# Designing a minibinder against a GRAM domain-containing protein

The target was a GRAM domain-containing protein from an Acidobacteriota bacterium.

Target sequence: MLFLILKTVMQAVGDSMGSMIAVEFPEGEVLMQEPKTTFMGQKSNELAQASEDGGLVLTRDGLHFVPSSSGMSLTIPVDRISNLSTPRRFLGKSKTFELLQVDFKSEDGIDDSAAFTVSNPKSWLQAIQSVMG

Starting binder sequence: MVFSPEEIMARLMEQYGSEGVVRLGKEAYAEFGRLNPEEVRQLSPEEQRNAGRAYFFQKMDALLAAQRAAQ

Computed backbone of the complex, before any changes:
Amino acid sequence: MLFLILKTVMQAVGDSMGSMIAVEFPEGEVLMQEPKTTFMGQKSNELAQASEDGGLVLTRDGLHFVPSSSGMSLTIPVDRISNLSTPRRFLGKSKTFELLQVDFKSEDGIDDSAAFTVSNPKSWLQAIQSVMG
Amino acid sequence: MVFSPEEIMARLMEQYGSEGVVRLGKEAYAEFGRLNPEEVRQLSPEEQRNAGRAYFFQKMDALLAAQRAAQ
Repeated sequence: MLFLILKTVMQAVGDSMGSMIAVEFPEGEVLMQEPKTTFMGQKSNELAQASEDGGLVLTRDGLHFVPSSSGMSLTIPVDRISNLSTPRRFLGKSKTFELLQVDFKSEDGIDDSAAFTVSNPKSWLQAIQSVMG
Repeated sequence: MVFSPEEIMARLMEQYGSEGVVRLGKEAYAEFGRLNPEEVRQLSPEEQRNAGRAYFFQKMDALLAAQRAAQ
């Protein structure tokens, strides 16, 4: 179906983040992955505003950011996603290309947002929408 | 720790290849779960992945440091 999976292409590149994703997520759970993504920050955590490199993974349960270093992951459950967009700016940071922005409710029910660099933001948006139903 | 996470991954990829790194990682995550059953039971899936990743890097750092000391 939408298991047109970037996973095979990622393994051909020999990416270490692709290996870490394979360790952390069972093969059948990964619907889409981006082994070279930059996390642009999270609105609710302004103290963690420095960009962080890692990988982005979509599963039926949600969207997961996996840091490439000792940083913390971020999981956004599908049922808490409230909006998706592809802006060129997030938290005062601007790019010449579109980002993937995800608006969601925190566990505490507070409005929150995060943004990521991905190779094809439109494809990511469509993939996430398909999991949302 | 002797090596940064980036150095650990680079060395493991060079020494074991991507498939070897996945095997080592899965073994480390499984070992973490066996050694910490009560802790794992109380963690969310995301927290389990974070804890497993930290354990993996600690274990691989010790492995690579021992290899360097043996040279």

All structures and effects on binding described here were computed, so they are plausible guesses rather than measurements.

## 1. Glutamate 46 to tyrosine

Changing the binder's glutamate 46 to tyrosine was a predicted setback. On helix 4, Glu46 had hydrogen-bonded to the target's Ser73 and the backbone of its Thr75. Tyrosine still lay against Thr75 but made neither bond, suggesting that packing alone could not replace polar contact here. The starting design remained the running best.

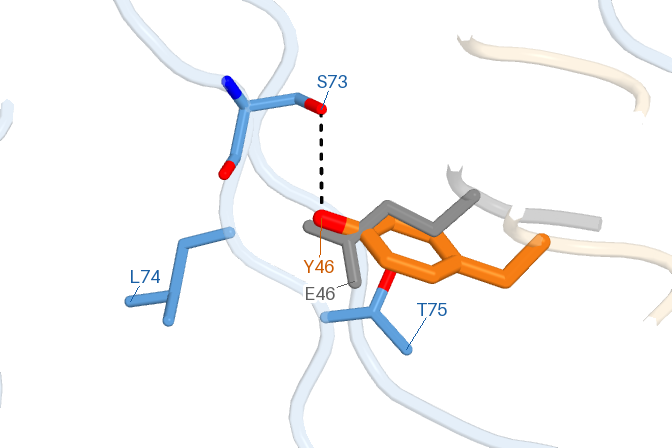
Glutamate 46 (gray) to tyrosine (orange), with the target's Ser73, Leu74 and Thr75 in blue. Dashes in these pictures mark polar contacts in a single prediction; the text counts only contacts that most of the models share.

## 2. Arginine 53 to histidine

Changing arginine 53 to histidine in the binder was expected to lower affinity sharply. From helix 4, Arg53 had rested against the target's Met20, Glu24 and Pro67, forming a salt bridge with Glu24. The variant could not be placed reliably on the target. Histidine, shorter and mostly uncharged, presumably could not sustain that bridge.

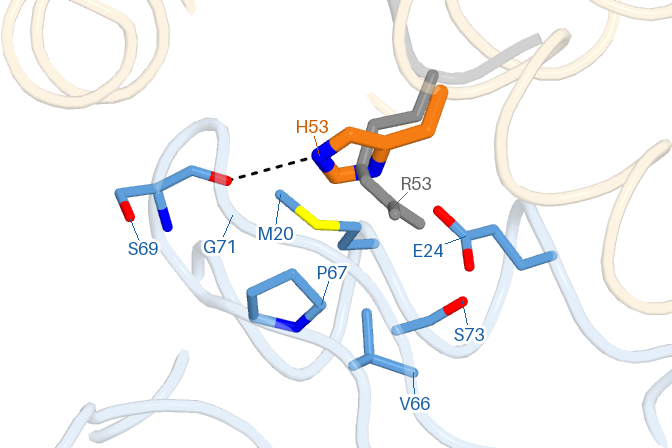
Arginine 53 to histidine, with target residues including Met20, Glu24 and Pro67.

## 3. Asparagine 50 to aspartate

Following the change of asparagine 50 to aspartate, the binder was predicted to bind more strongly. Asn50, on helix 4, had touched the target's Met72 and hydrogen-bonded to its Ser73. Aspartate kept these contacts, packed against Ser73 and added a bond to its backbone, plausibly because a carboxylate is a strong hydrogen-bond acceptor. The binder's Arg53 also gained a bond to the target backbone at Ser69. This design became the running best.

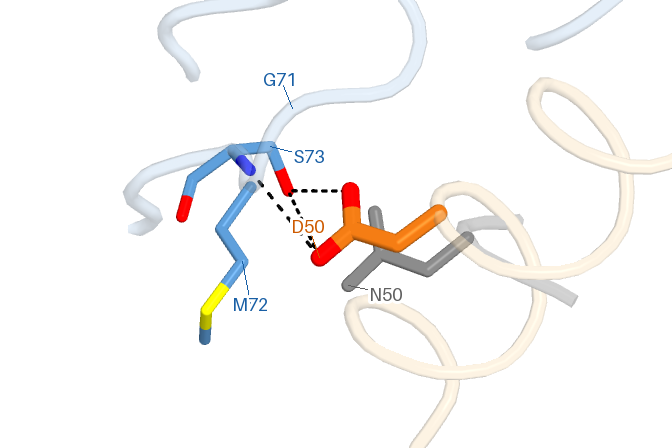
Asparagine 50 to aspartate, beside the target's Gly71, Met72 and Ser73.

## 4. Aspartate 50 to tryptophan and arginine 53 to tyrosine

For the variant changing aspartate 50 to tryptophan and arginine 53 to tyrosine, predicted binding deteriorated greatly. No dependable binding arrangement emerged. Bulky aromatics had replaced the charged partners of the target's Ser73 and Glu24, probably disrupting both polar sites, though neither change could be blamed separately.

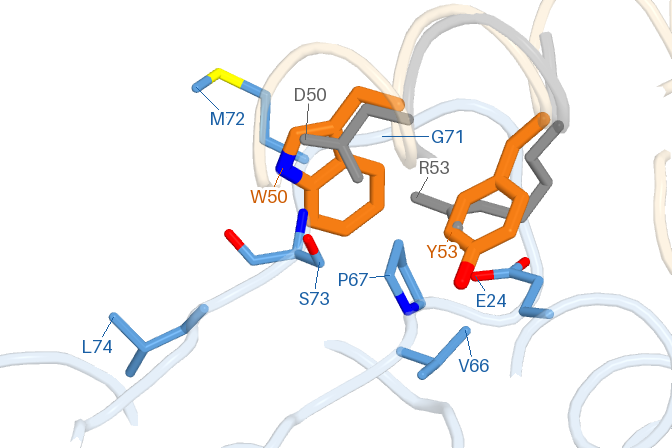
Aspartate 50 to tryptophan and arginine 53 to tyrosine, overlaid on the earlier pose near the target's Glu24, Pro67 and Ser73.

## 5. Arginine 53 to histidine, alongside Asp50

Changing arginine 53 to histidine, now in the Asp50 binder, was again a large predicted setback. In the running best, Arg53 had paired with the target's Glu24, lain against its Met20, Val66 and Pro67, and bonded to its backbone at Ser69 and Gly71. With histidine the binder's placement became uncertain, so Asp50 apparently could not compensate for losing this network.

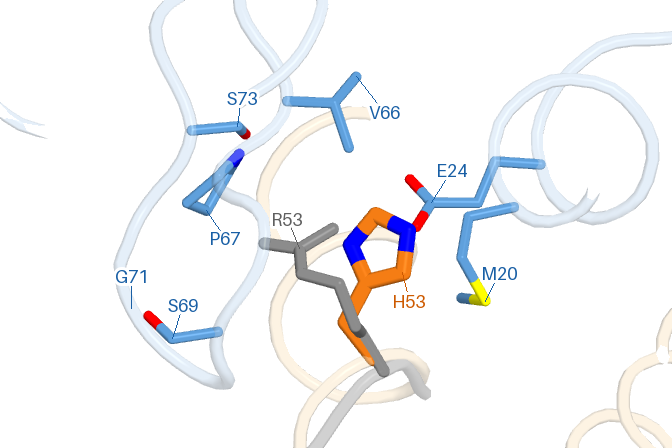
Arginine 53 to histidine, overlaid on the earlier pose near the target's Met20, Glu24, Ser69 and Gly71.

## 6. Valine 22 to alanine

Changing valine 22 to alanine in the binder was expected to lower affinity. On helix 2, Val22 had nestled against Ser19, Ala22 and Val23 of a target helix, whereas alanine only grazed Ser19 and Val23. The lost packing seemingly outweighed a new hydrogen bond from the binder's Ser18 backbone to the target's Ser19.

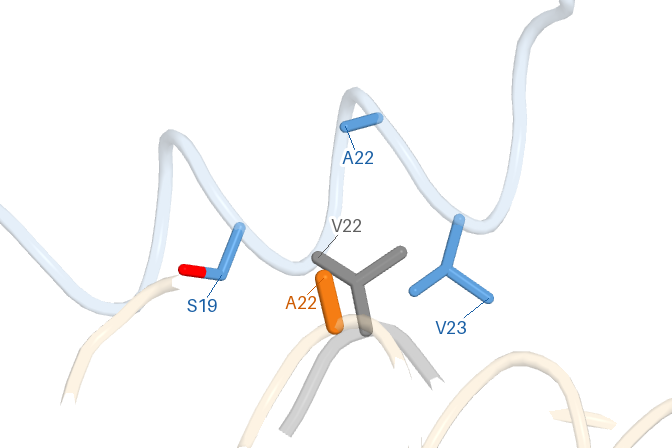
Valine 22 to alanine, facing the target's Ser19, Ala22 and Val23.

## 7. Glutamate 6 to serine and valine 21 to glutamate

Following the changes of glutamate 6 to serine and valine 21 to glutamate, the binder was predicted to bind more weakly. Position 6, on helix 1, lost its faint contact with the target's Ser68. On helix 2, Glu21 touched the target's Ser19 as valine had, and added a hydrogen bond to its Ser16. These contacts did not readily explain the decline.

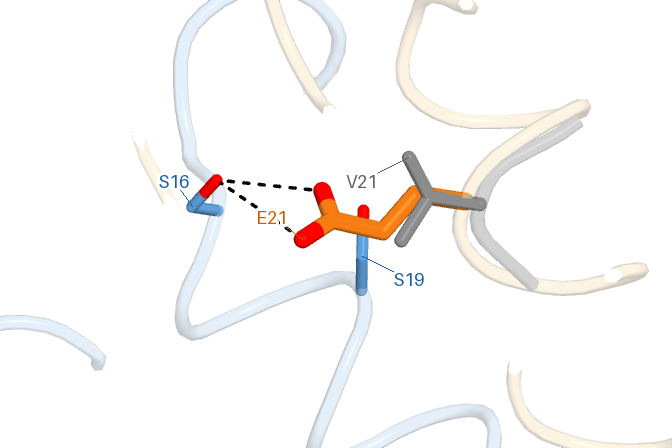
Valine 21 to glutamate, with the target's Ser16 and Ser19.

## 8. Glycine 25 to tyrosine

For the glycine 25 to tyrosine variant, modelled binding deteriorated greatly. Gly25, on helix 2, had scarcely reached the target's Val23. Tyrosine pressed against the target's Met20, Val23 and Glu24 and hydrogen-bonded to Glu24. Other contacts appeared too, but the binder's Met9 lost the target's Ser16, and its Met13 lost both Asp15 and Ser16. The ring may have wedged helix 1 out of position.

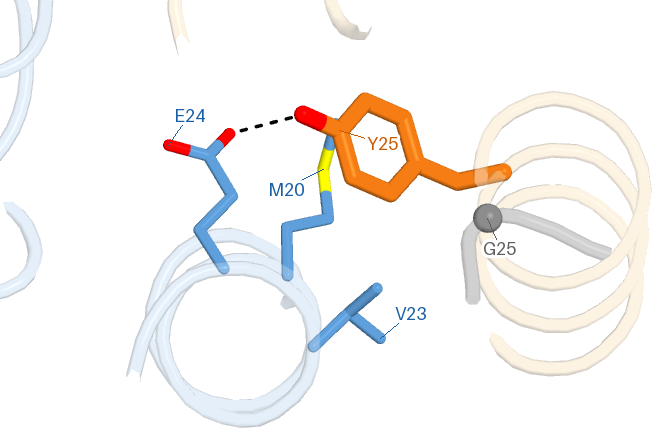
Glycine 25 to tyrosine, with the target's Met20, Val23 and Glu24.

## 9. Glutamate 46 to lysine

Changing glutamate 46 to lysine was a predicted improvement. Lysine stayed against the target's Thr75, while the hydrogen bond to the target backbone moved from Thr75 to Ser73. Together with the tyrosine result, this suggested that the site suited a flexible side chain able to keep a polar contact, although why lysine surpassed glutamate was unclear. The running best now carried Lys46 and Asp50.

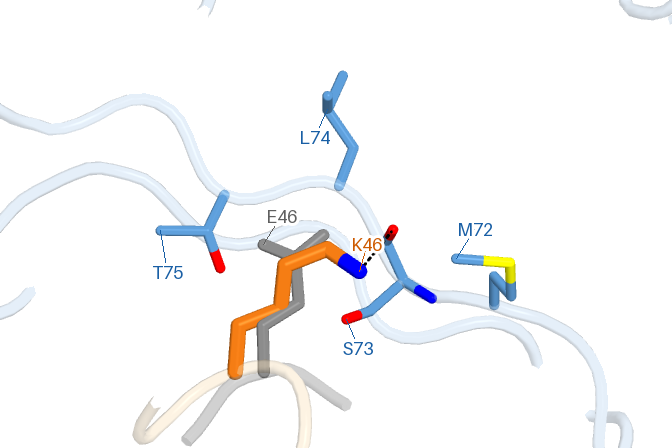
Glutamate 46 to lysine, along the target's Met72, Ser73, Leu74 and Thr75.

## 10. Methionine 13 to aspartate and aspartate 50 to glycine

Changing methionine 13 to aspartate and aspartate 50 to glycine was expected to lower affinity severely, and yielded no trustworthy complex. Met13, on helix 1, had leaned on the target's Asp15 and Ser16, so an aspartate there risked charge repulsion. Glycine removed the side chain that bonded to the target's Ser73 and may also have loosened helix 4. Either change, or both, could have been responsible.

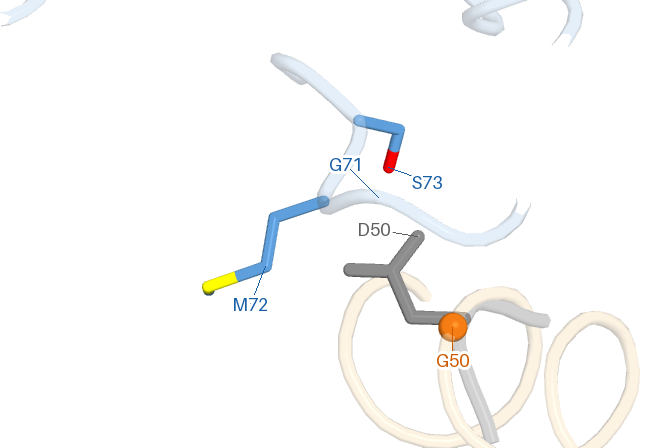
Aspartate 50 to glycine, overlaid on the earlier pose beside the target's Gly71, Met72 and Ser73.

## 11. Phenylalanine 56 to lysine

Following the change of phenylalanine 56 to lysine, the binder was predicted to bind about as strongly as before. Phe56, on helix 4, had packed against the target's Met20, which lysine merely brushed. The binder's neighboring Phe57 gained contact with Met20, perhaps making up the difference. The change was not kept.

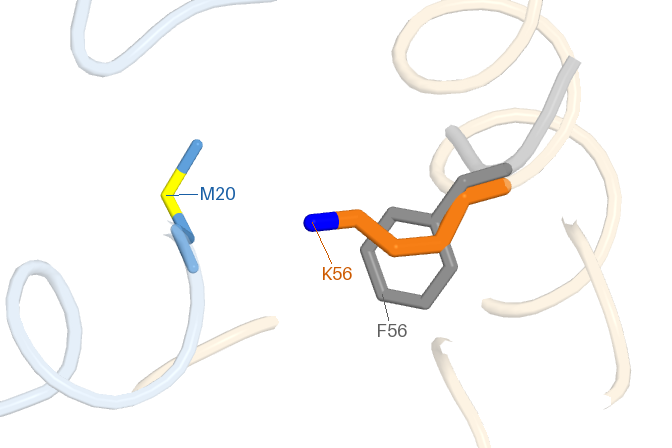
Phenylalanine 56 to lysine, near the target's Met20.

## 12. Phenylalanine 3 to tyrosine

For the phenylalanine 3 to tyrosine variant, predicted binding was essentially unchanged. Neither ring at this loop position engaged the target consistently, which probably left the added hydroxyl with little to do. The binder's Asp50 lost its packing against the target's Ser73 without evident cost. The running best retained Phe3.

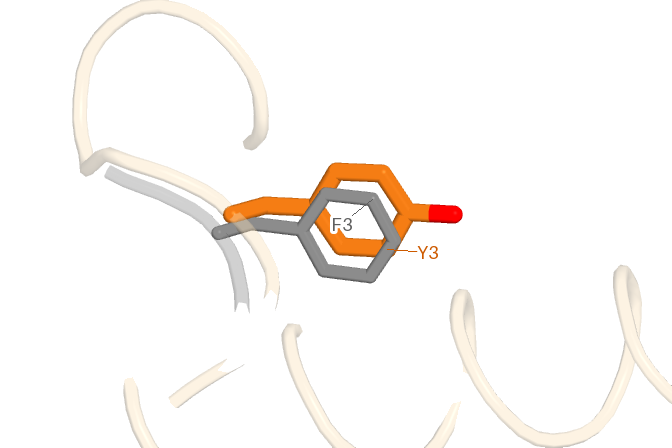
Phenylalanine 3 to tyrosine, with no target residue near enough to draw.

## 13. Arginine 53 to phenylalanine and phenylalanine 57 to leucine

Changing arginine 53 to phenylalanine and phenylalanine 57 to leucine was a major predicted setback, leaving the binder's position unresolved. Phenylalanine could not reproduce arginine's salt bridge to the target's Glu24 or its bonds to the target backbone. Leucine replaced a helix 4 ring that had met the target's Ser69 and Ser70. The result matched the other losses of Arg53, though Leu57 may have contributed.

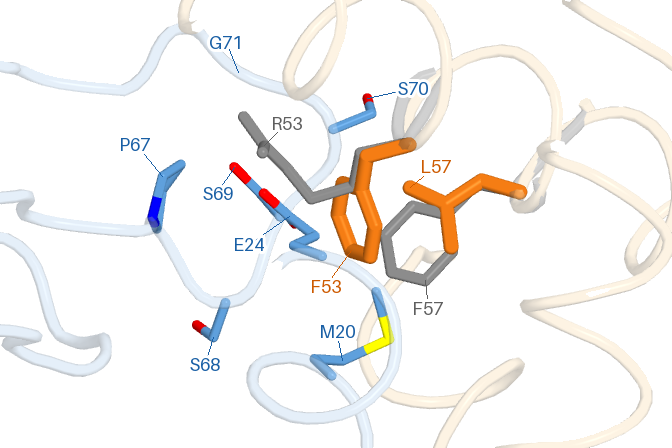
Arginine 53 to phenylalanine and phenylalanine 57 to leucine, overlaid on the earlier pose near the target's Glu24, Ser69 and Ser70.

## 14. Proline 5 to histidine and glutamate 39 to leucine

Changing proline 5 to histidine and glutamate 39 to leucine was expected to raise affinity. On helix 1, Pro5 had simply touched the target's Ser69. Histidine also reached Ser70 and hydrogen-bonded to the Ser69 backbone, which proline's side chain cannot do. Position 39, on helix 3, had no lasting target contact before or after, so His5 seemed the likelier contributor, though it was not tested alone.

Elsewhere, the binder's Glu6 gained contact with the target's Ser69, and its Lys46 shifted from the backbone to the side chain of the target's Ser73. The binder's Asp50 let go of that backbone and of the adjacent Met72. Both changes entered the running best.

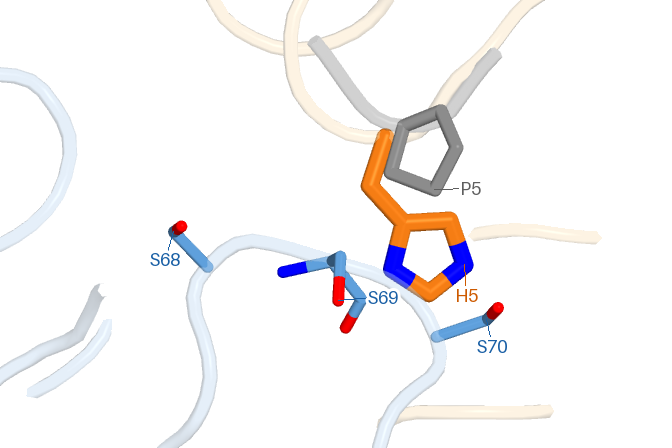
Proline 5 to histidine, beside the target's Ser68, Ser69 and Ser70.

## 15. Histidine 5 to threonine and glutamate 6 to tyrosine

Following the changes of histidine 5 to threonine and glutamate 6 to tyrosine, the binder was predicted to bind more weakly. Threonine still touched the target's Ser69 but lost the backbone bond and the contact with Ser70. Tyr6 met the target's Val9 and Val13 instead of Ser69, and the binder's Lys46 lost packing against the target's Ser73 and Leu74. A looser hold on the serine-rich loop may have explained the decline.

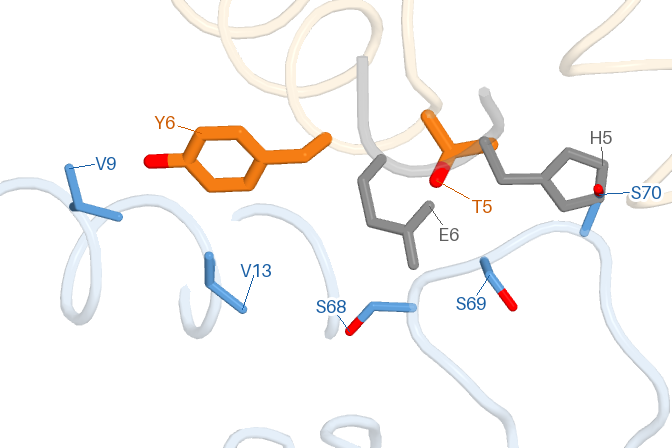
Histidine 5 to threonine and glutamate 6 to tyrosine, with the target's Val9, Val13 and Ser68 through Ser70.

## 16. Glutamate 6 to leucine

For the glutamate 6 to leucine variant, computed binding stayed about level. Leucine traded contact with the target's Ser69 for a glancing touch on Ser68, while the binder's Val21 settled against the target's Ser19. Glutamate's charge therefore seemed dispensable here, but the running best kept Glu6.

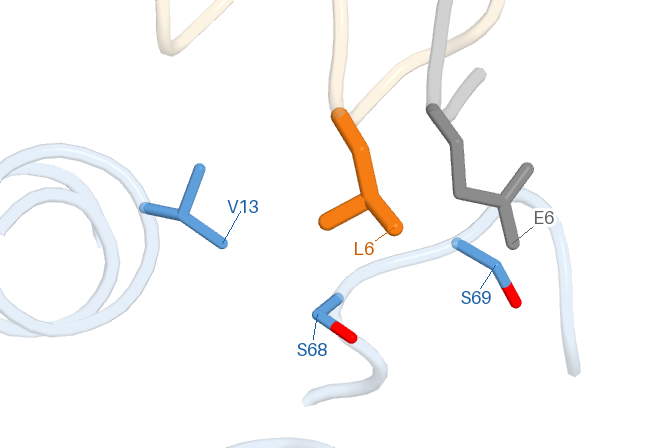
Glutamate 6 to leucine, near the target's Val13, Ser68 and Ser69.

## 17. Glutamate 6 to tyrosine and tyrosine 29 to tryptophan

Changing glutamate 6 to tyrosine and tyrosine 29 to tryptophan was a predicted setback. On helix 2, tryptophan preserved the packing against the target's Val23 and Glu24 but lost tyrosine's hydrogen bond to Glu24. Tyr6 rested on the target's Ser68 rather than Ser69. The missing bond was a plausible cause, but so was Tyr6, since both designs containing it fared worse.

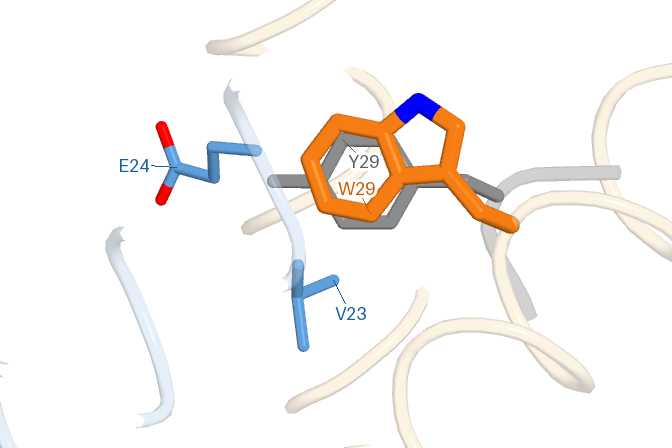
Tyrosine 29 to tryptophan, with the target's Val23 and Glu24.

## What the target wanted from a binder

The best overall was design 14, predicted to bind far better than the start. It combined proline 5 to histidine, glutamate 39 to leucine, glutamate 46 to lysine and asparagine 50 to aspartate.

Final binder sequence: MVFSHEEIMARLMEQYGSEGVVRLGKEAYAEFGRLNPELVRQLSPKEQRDAGRAYFFQKMDALLAAQRAAQ

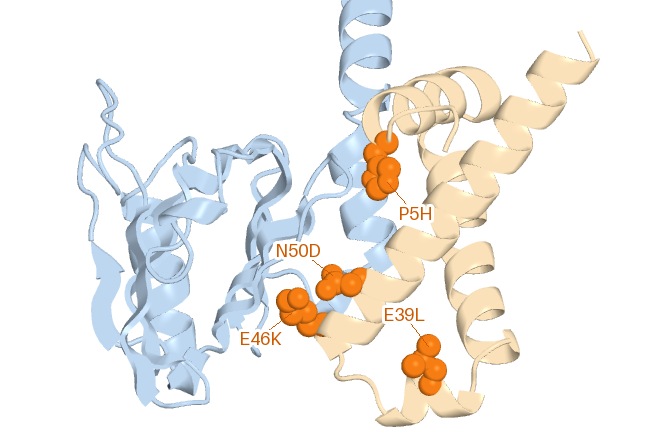
The final complex, with the target pale blue, the binder pale orange and the changed side chains as orange spheres.

The predictions favored charged side chains on helix 4: Arg53 to pair with the target's Glu24, and a short, acidic Asp50 and long, flexible Lys46 to bond with its Ser73. The binder's Arg49, never varied, bonded to the target's His64 and Thr75. Against the target's helical surface, they favored keeping the binder's nonpolar Val22, accompanied by Met9, Met13 and Phe57, whose individual roles were not isolated. More tentatively, they favored hydrogen-bonding rings, with His5 reaching the target's Ser69 and Tyr29 its Glu24.

Binder positions 3, 6 and 56 tolerated tyrosine, leucine and lysine, respectively. The predictions argued against shrinking Val22 or placing tyrosine at position 46, and most strongly against crowding position 25 with a large ring or replacing Arg53.